Biochemist: What is the target, and where is the site?

Structural biologist: It is a recombinase family protein from Gemmiger, possibly just one domain. The site combines an exposed strand with neighbouring, largely hydrophobic helical surfaces.

Biochemist: Here is the target: MIVVECLYTSNEIEEETILREQQKRCLAAAASYGWAVRREVFEPLQLSARGMDDRTGIQTILDDVCNRRFDLLMIASMDRLSYDKEEVKAFLAEMGLNGISIFNVGSNTVTLASGWDLMAFIRQMISPENGGDAQ

And the starting nanobody: QVQLVEYGGGSVQAGGYLRLSCVASGSLSEFSVTGWYRQAPGKERELVASITSGGSTEYADSVKGRFTISRDNAKNTVYLQMNSLKPEDTAVYYCAALREGEFPILYWGQGTQVTVSS

Structure prediction before any mutation:
Amino acid sequence: MIVVECLYTSNEIEEETILREQQKRCLAAAASYGWAVRREVFEPLQLSARGMDDRTGIQTILDDVCNRRFDLLMIASMDRLSYDKEEVKAFLAEMGLNGISIFNVGSNTVTLASGWDLMAFIRQMISPENGGDAQ
Amino acid sequence: QVQLVEYGGGSVQAGGYLRLSCVASGSLSEFSVTGWYRQAPGKERELVASITSGGSTEYADSVKGRFTISRDNAKNTVYLQMNSLKPEDTAVYYCAALREGEFPILYWGQGTQVTVSS
């Protein structure tokens, strides 16, 4: 069973409903793949106001990453992590070192952790064998 | 953003042939490896064939000599020619592609059904 954590983030211009839209999309994707949601993190007004070091929500996720408490981080798009490309790169590197991949719901893609085995990952990403899929 | 869409699935009798197409909405040249995977009801997904950007191919033992993978970068398309089809080839076939880079990104399509009747 793939265990996921979800991050929902907005900036100061975006309406609060954007967090609920991110949640709806991430939860629907997790349900369709049969993934277990361990944690949901809501970060209103955080994207343009603070660097990642000062965002308590994303730091909670990083603590779970360092302790390998989940398999896959779900986000609506990469800009929900940060608008700063260097921060995104550093975050992706930390995820990769700990074997955690990122599922981008908006693009329906996975950024793979380092040391990935493509066949093992493909087998795990889609529903269990009794669920089959034609997604 | 890049999307992969599979075409060419359908029903055929054993001994027949089909050609699957996987069309990328972006440039196929961005992908280091493209391949076809299949899943039959109640079975694990398995690699069928893969092709690298350099043209190197791999095939599952069960399809060697019968299936041929190829890519056409000008058309942003990867093909799977399936000859001498058998009932055990019945499955949903998925196209997948790997974009290399500092952080590898995996893309996949929604799948196309292939049914081979005896």

How do they meet?

Structural biologist: Structures and binding effects alike are computed, not measured. The binder's CDR3 loop runs along the strand, forming backbone hydrogen bonds with target V110 and L112, while its framework covers target M119 and I122. Each step modifies the best design so far, the parent sequence, and is compared with it.

Biochemist: Step 1 makes F103L, I105L and L106I in the binder. What happens?

Structural biologist: Originally, F103 touches target K89 and L92, I105 touches target T109, and L106 meets target V110, L118 and I122. The variant is predicted to bind far more weakly. It has no reliable pose, and no single substitution can be blamed.

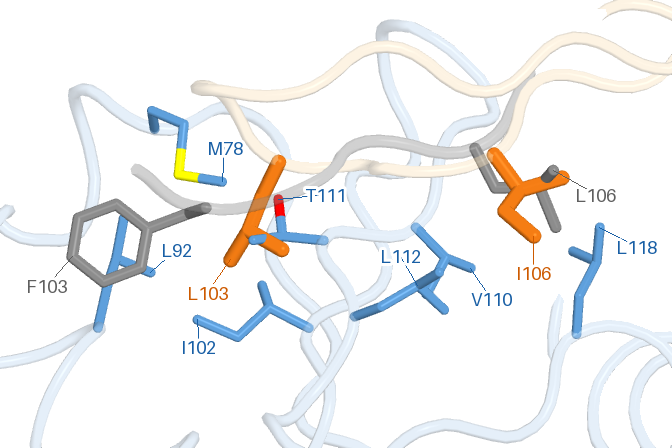
L106I and F103L overlaid on the parent pose near target L92, V110 and L118, with old side chains gray, new ones orange and target residues blue. Throughout, dashed lines are the polar contacts of just the one model drawn; a bond that most other predictions lack is treated as absent in the text.

Biochemist: What about step 2, with F103L, L106W and Y107S?

Structural biologist: Binder F103 and L106 begin as before, and Y107 rests on target T109. This version is predicted to bind more tightly and becomes the parent sequence. The pose shifts: L103 meets target L92 and T111, W106 keeps the old leucine's contacts, S107 only grazes the strand, and binder W108 gains a backbone hydrogen bond to target N108. Longer strand pairing may help.

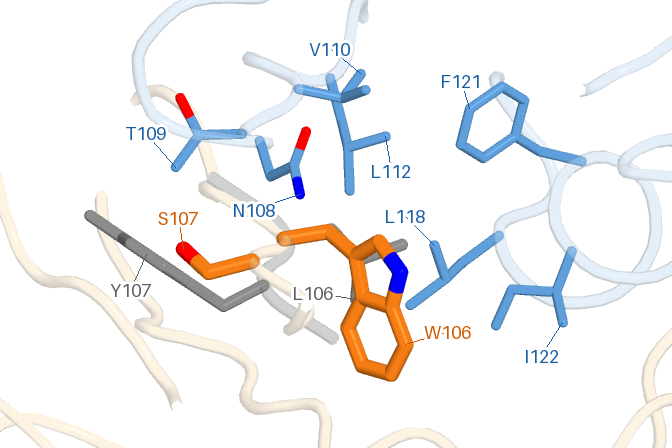
L106W and Y107S near target N108, T109, L118 and I122.

Biochemist: Step 3 combines L103Y, P104Y and S107D.

Structural biologist: Binder L103 contacts target L92 and T111, P104 lies against target L112, and S107 brushes target N108 and T109. Binding is predicted to be much weaker. Without a dependable pose, the cause stays open.

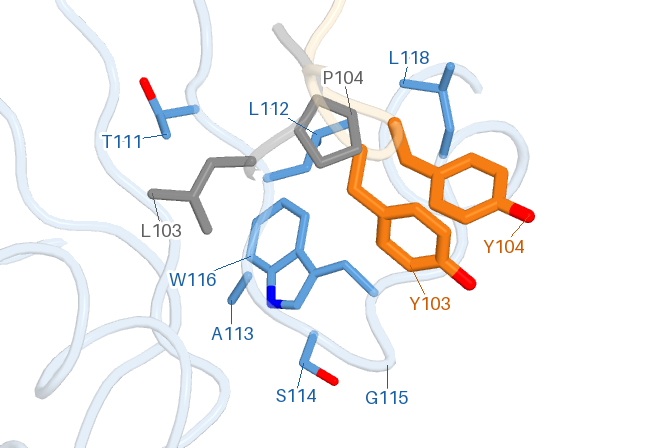
P104Y and L103Y overlaid on the parent pose near target T111, L112 and W116.

Biochemist: And P104L alone, in step 4?

Structural biologist: The proline touches target L112 and hydrogen-bonds to its backbone. With leucine, the nanobody is predicted to bind far more weakly. Both interactions survive, so contacts don't explain the loss. Proline's ring restricts the backbone and may hold the loop in a shape suited to pairing.

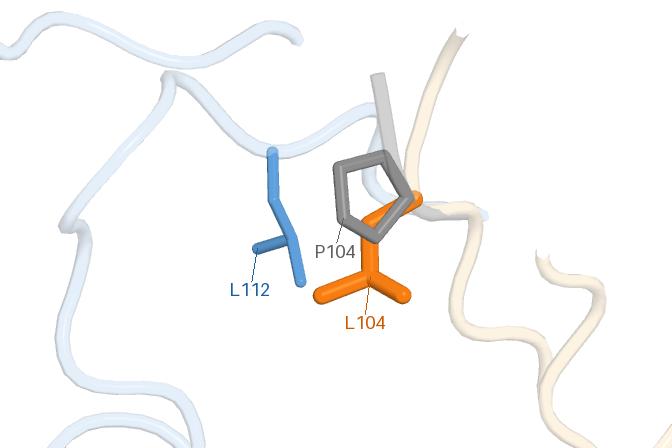
P104L beside target L112.

Biochemist: Step 5 is W106L. How does that fare?

Structural biologist: The tryptophan sits against target L118 and I122, its backbone paired with target V110. The leucine version is predicted to bind more weakly. Yet it keeps those interactions and adds packing against target V110 and F121. Perhaps a broad aromatic ring fills this hydrophobic patch better.

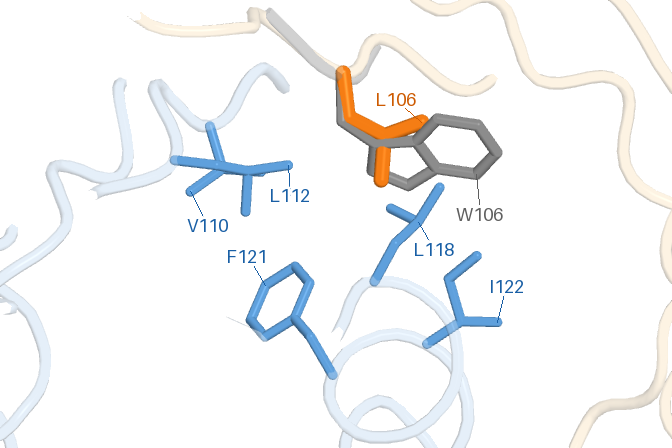
W106L among target V110, L118, F121 and I122.

Biochemist: What does W106G do in step 6?

Structural biologist: It removes that same ring from target L118 and I122, and the design is predicted to bind far more weakly. No trustworthy pose emerges. Glycine probably leaves the patch uncovered and loosens the backbone.

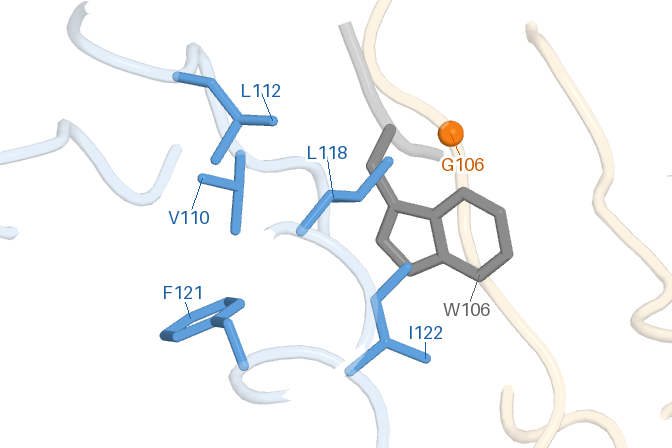
W106G near target V110, L118 and I122.

Biochemist: Step 7 brings L98Y, L103F and P104L.

Structural biologist: Binder L98 skims target L112 and L118, L103 touches target L92 and T111, and P104 pairs with target L112. Much weaker binding is predicted, with an uncertain pose. P104L is costly alone and could account for this.

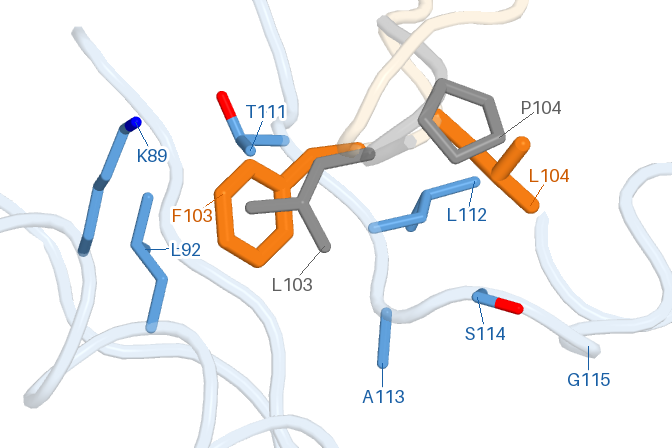
P104L and L103F near target K89, L92 and L112.

Biochemist: How about L103M, P104I and I105F in step 8?

Structural biologist: The outgoing residues cover target L92, T111, L112 and T109. This combination is predicted to bind far more weakly and cannot be placed reliably. Losing the proline is a plausible cause, though not isolated here.

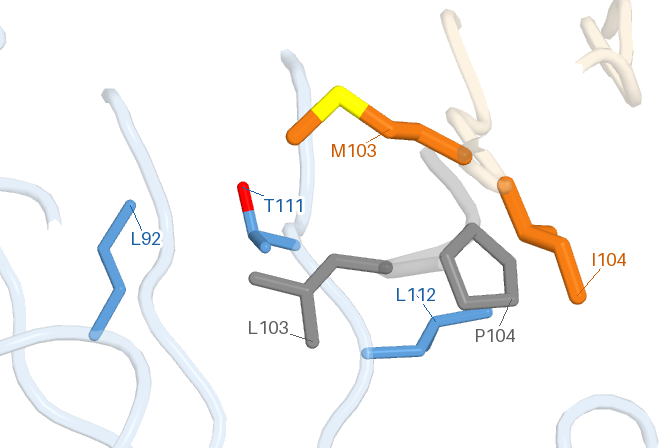
P104I and L103M overlaid on the parent pose near target L92, T111 and L112.

Biochemist: Step 9 changes one residue, I105L.

Structural biologist: The isoleucine leans on target T109. Its isomer is predicted to bind much more weakly, without a settled pose. Isoleucine branches at the beta carbon, which favors an extended backbone, so moving the branch outward may undermine strand pairing.

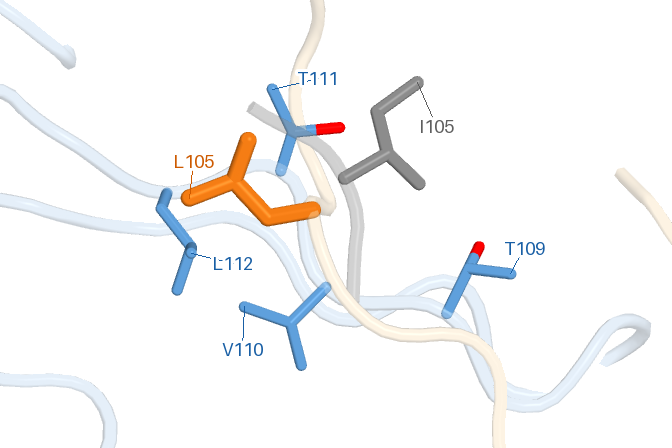
I105L overlaid on the parent pose near target T109 and T111.

Biochemist: What follows from L103F, I105V and W106P in step 10?

Structural biologist: Binder L103 meets target L92 and T111, I105 meets target T109, and W106 pairs with target V110 while covering the hydrophobic patch. The prediction is far weaker binding and no clear pose. I suspect the new proline, which lacks both an aromatic ring and a backbone amide hydrogen to donate.

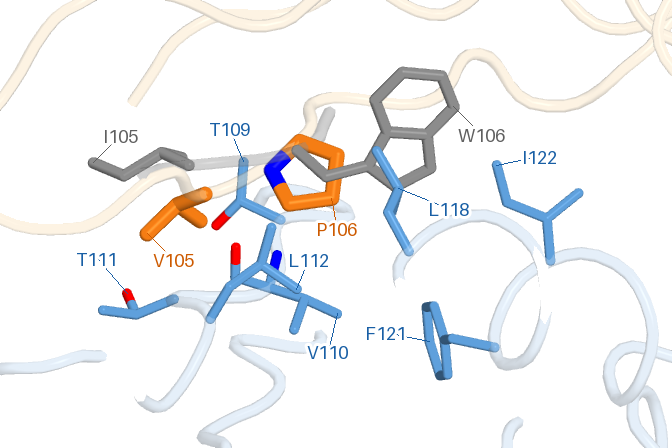
W106P and I105V overlaid on the parent pose near target T109, V110 and L118.

Biochemist: And step 11, I105P?

Structural biologist: Again the isoleucine on target T109 is replaced, and the variant is predicted to bind far more weakly. Its placement is unresolved. Proline may distort the stretch between the two backbone-paired neighbours.

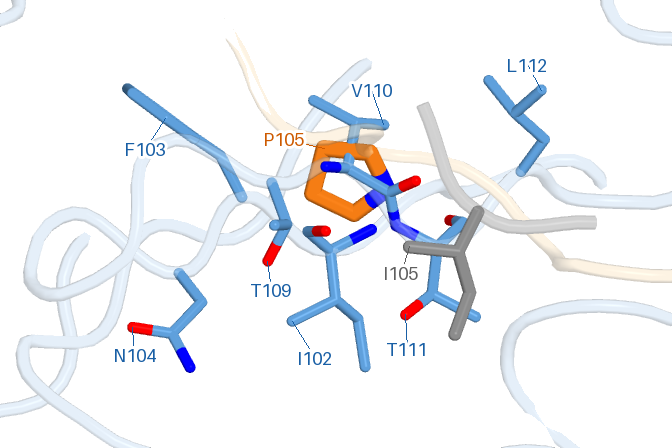
I105P overlaid on the parent pose near target T109, V110 and T111.

Biochemist: Step 12 combines L98F, I105T and W106Y.

Structural biologist: Binder L98 hardly reaches target L112 and L118, I105 touches target T109, and W106 covers target L118 and I122. The result is predicted to bind more tightly and becomes the parent sequence. F98 now rests against target L112 and L118, T105 spans target T109 and T111, and Y106 keeps the tryptophan's interactions while also packing against target V110. Binder Q1 gains contacts too. Fuller hydrophobic coverage with beta branching preserved may explain it, but the substitutions share the credit.

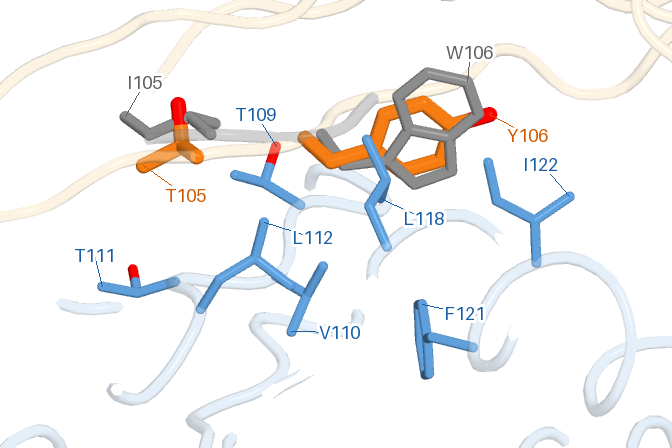
W106Y and I105T near target T109, V110, T111 and L118.

Biochemist: What about F98W, L103Y and Y106R in step 13?

Structural biologist: Binder F98 and Y106 cover the patch around target L118, and L103 now touches target L92, A93 and T111. This variant is predicted to bind far more weakly, with no credible pose. Burying arginine's charge could be costly, as could crowding by the larger rings.

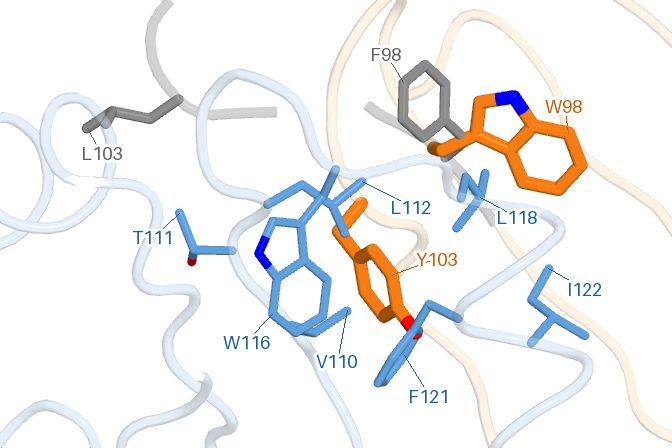
L103Y and F98W overlaid on the parent pose near target L112, W116 and L118.

Biochemist: Step 14 is S107G. What changes?

Structural biologist: In this parent sequence, the serine touches and hydrogen-bonds to target T109. With glycine, predicted binding is much weaker and the pose is undetermined. Losing the hydroxyl and adding flexibility may both matter.

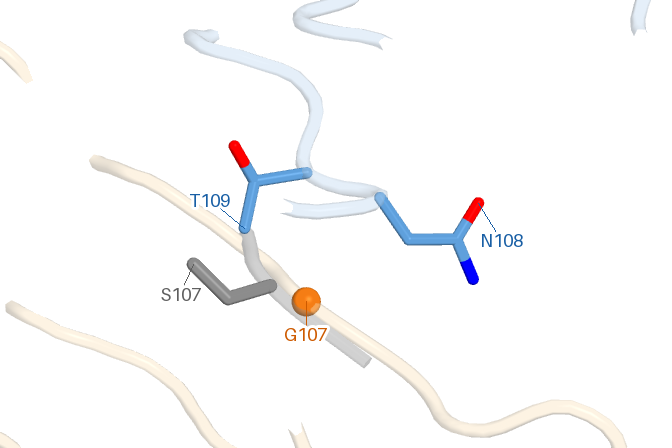
S107G beside target N108 and T109.

Biochemist: And L103F in step 15?

Structural biologist: The leucine contacts target L92, A93 and T111. The phenylalanine version is predicted to bind more tightly and is kept. Its ring lies against target K89, L92 and A93, probably covering that helix better. This suggests that L103F is not what hurts steps 7 and 10, although their backgrounds differ.

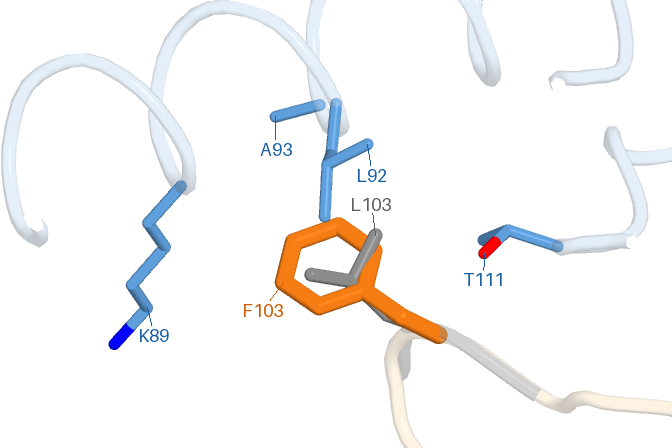
L103F near target K89, L92, A93 and T111.

Biochemist: Which design is best overall?

Structural biologist: The one from step 15: QVQLVEYGGGSVQAGGYLRLSCVASGSLSEFSVTGWYRQAPGKERELVASITSGGSTEYADSVKGRFTISRDNAKNTVYLQMNSLKPEDTAVYYCAAFREGEFPTYSWGQGTQVTVSS

It carries L98F, I105T, L106Y and Y107S, and is predicted to bind far more tightly than the start, with a confidently modelled interface.

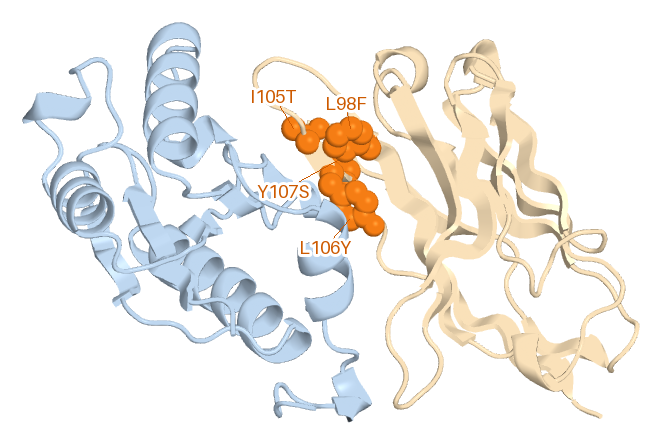
The final complex, with the target pale blue, the binder pale orange and side chains that differ from the start as orange spheres.

Biochemist: So what does this target want from a binder?

Structural biologist: The predictions favor an extended backbone, with binder P104, Y106 and W108 pairing with target L112, V110 and N108. They favor aromatic rings at binder 98 and 106 around target L118, and phenylalanine at 103 against the helix bearing target L92. Binder W108, never varied, adds packing on target Y33, F121 and M125.

Along the binder's loop, the preferred residues are proline at 104, beta-branched threonine or isoleucine at 105, and serine at 107 to hydrogen-bond with target T109. The predictions argue against replacing P104, putting leucine or proline at 105, or putting glycine at 106 or 107. Proline and arginine at 106 also look unfavorable, though each appears only alongside other substitutions.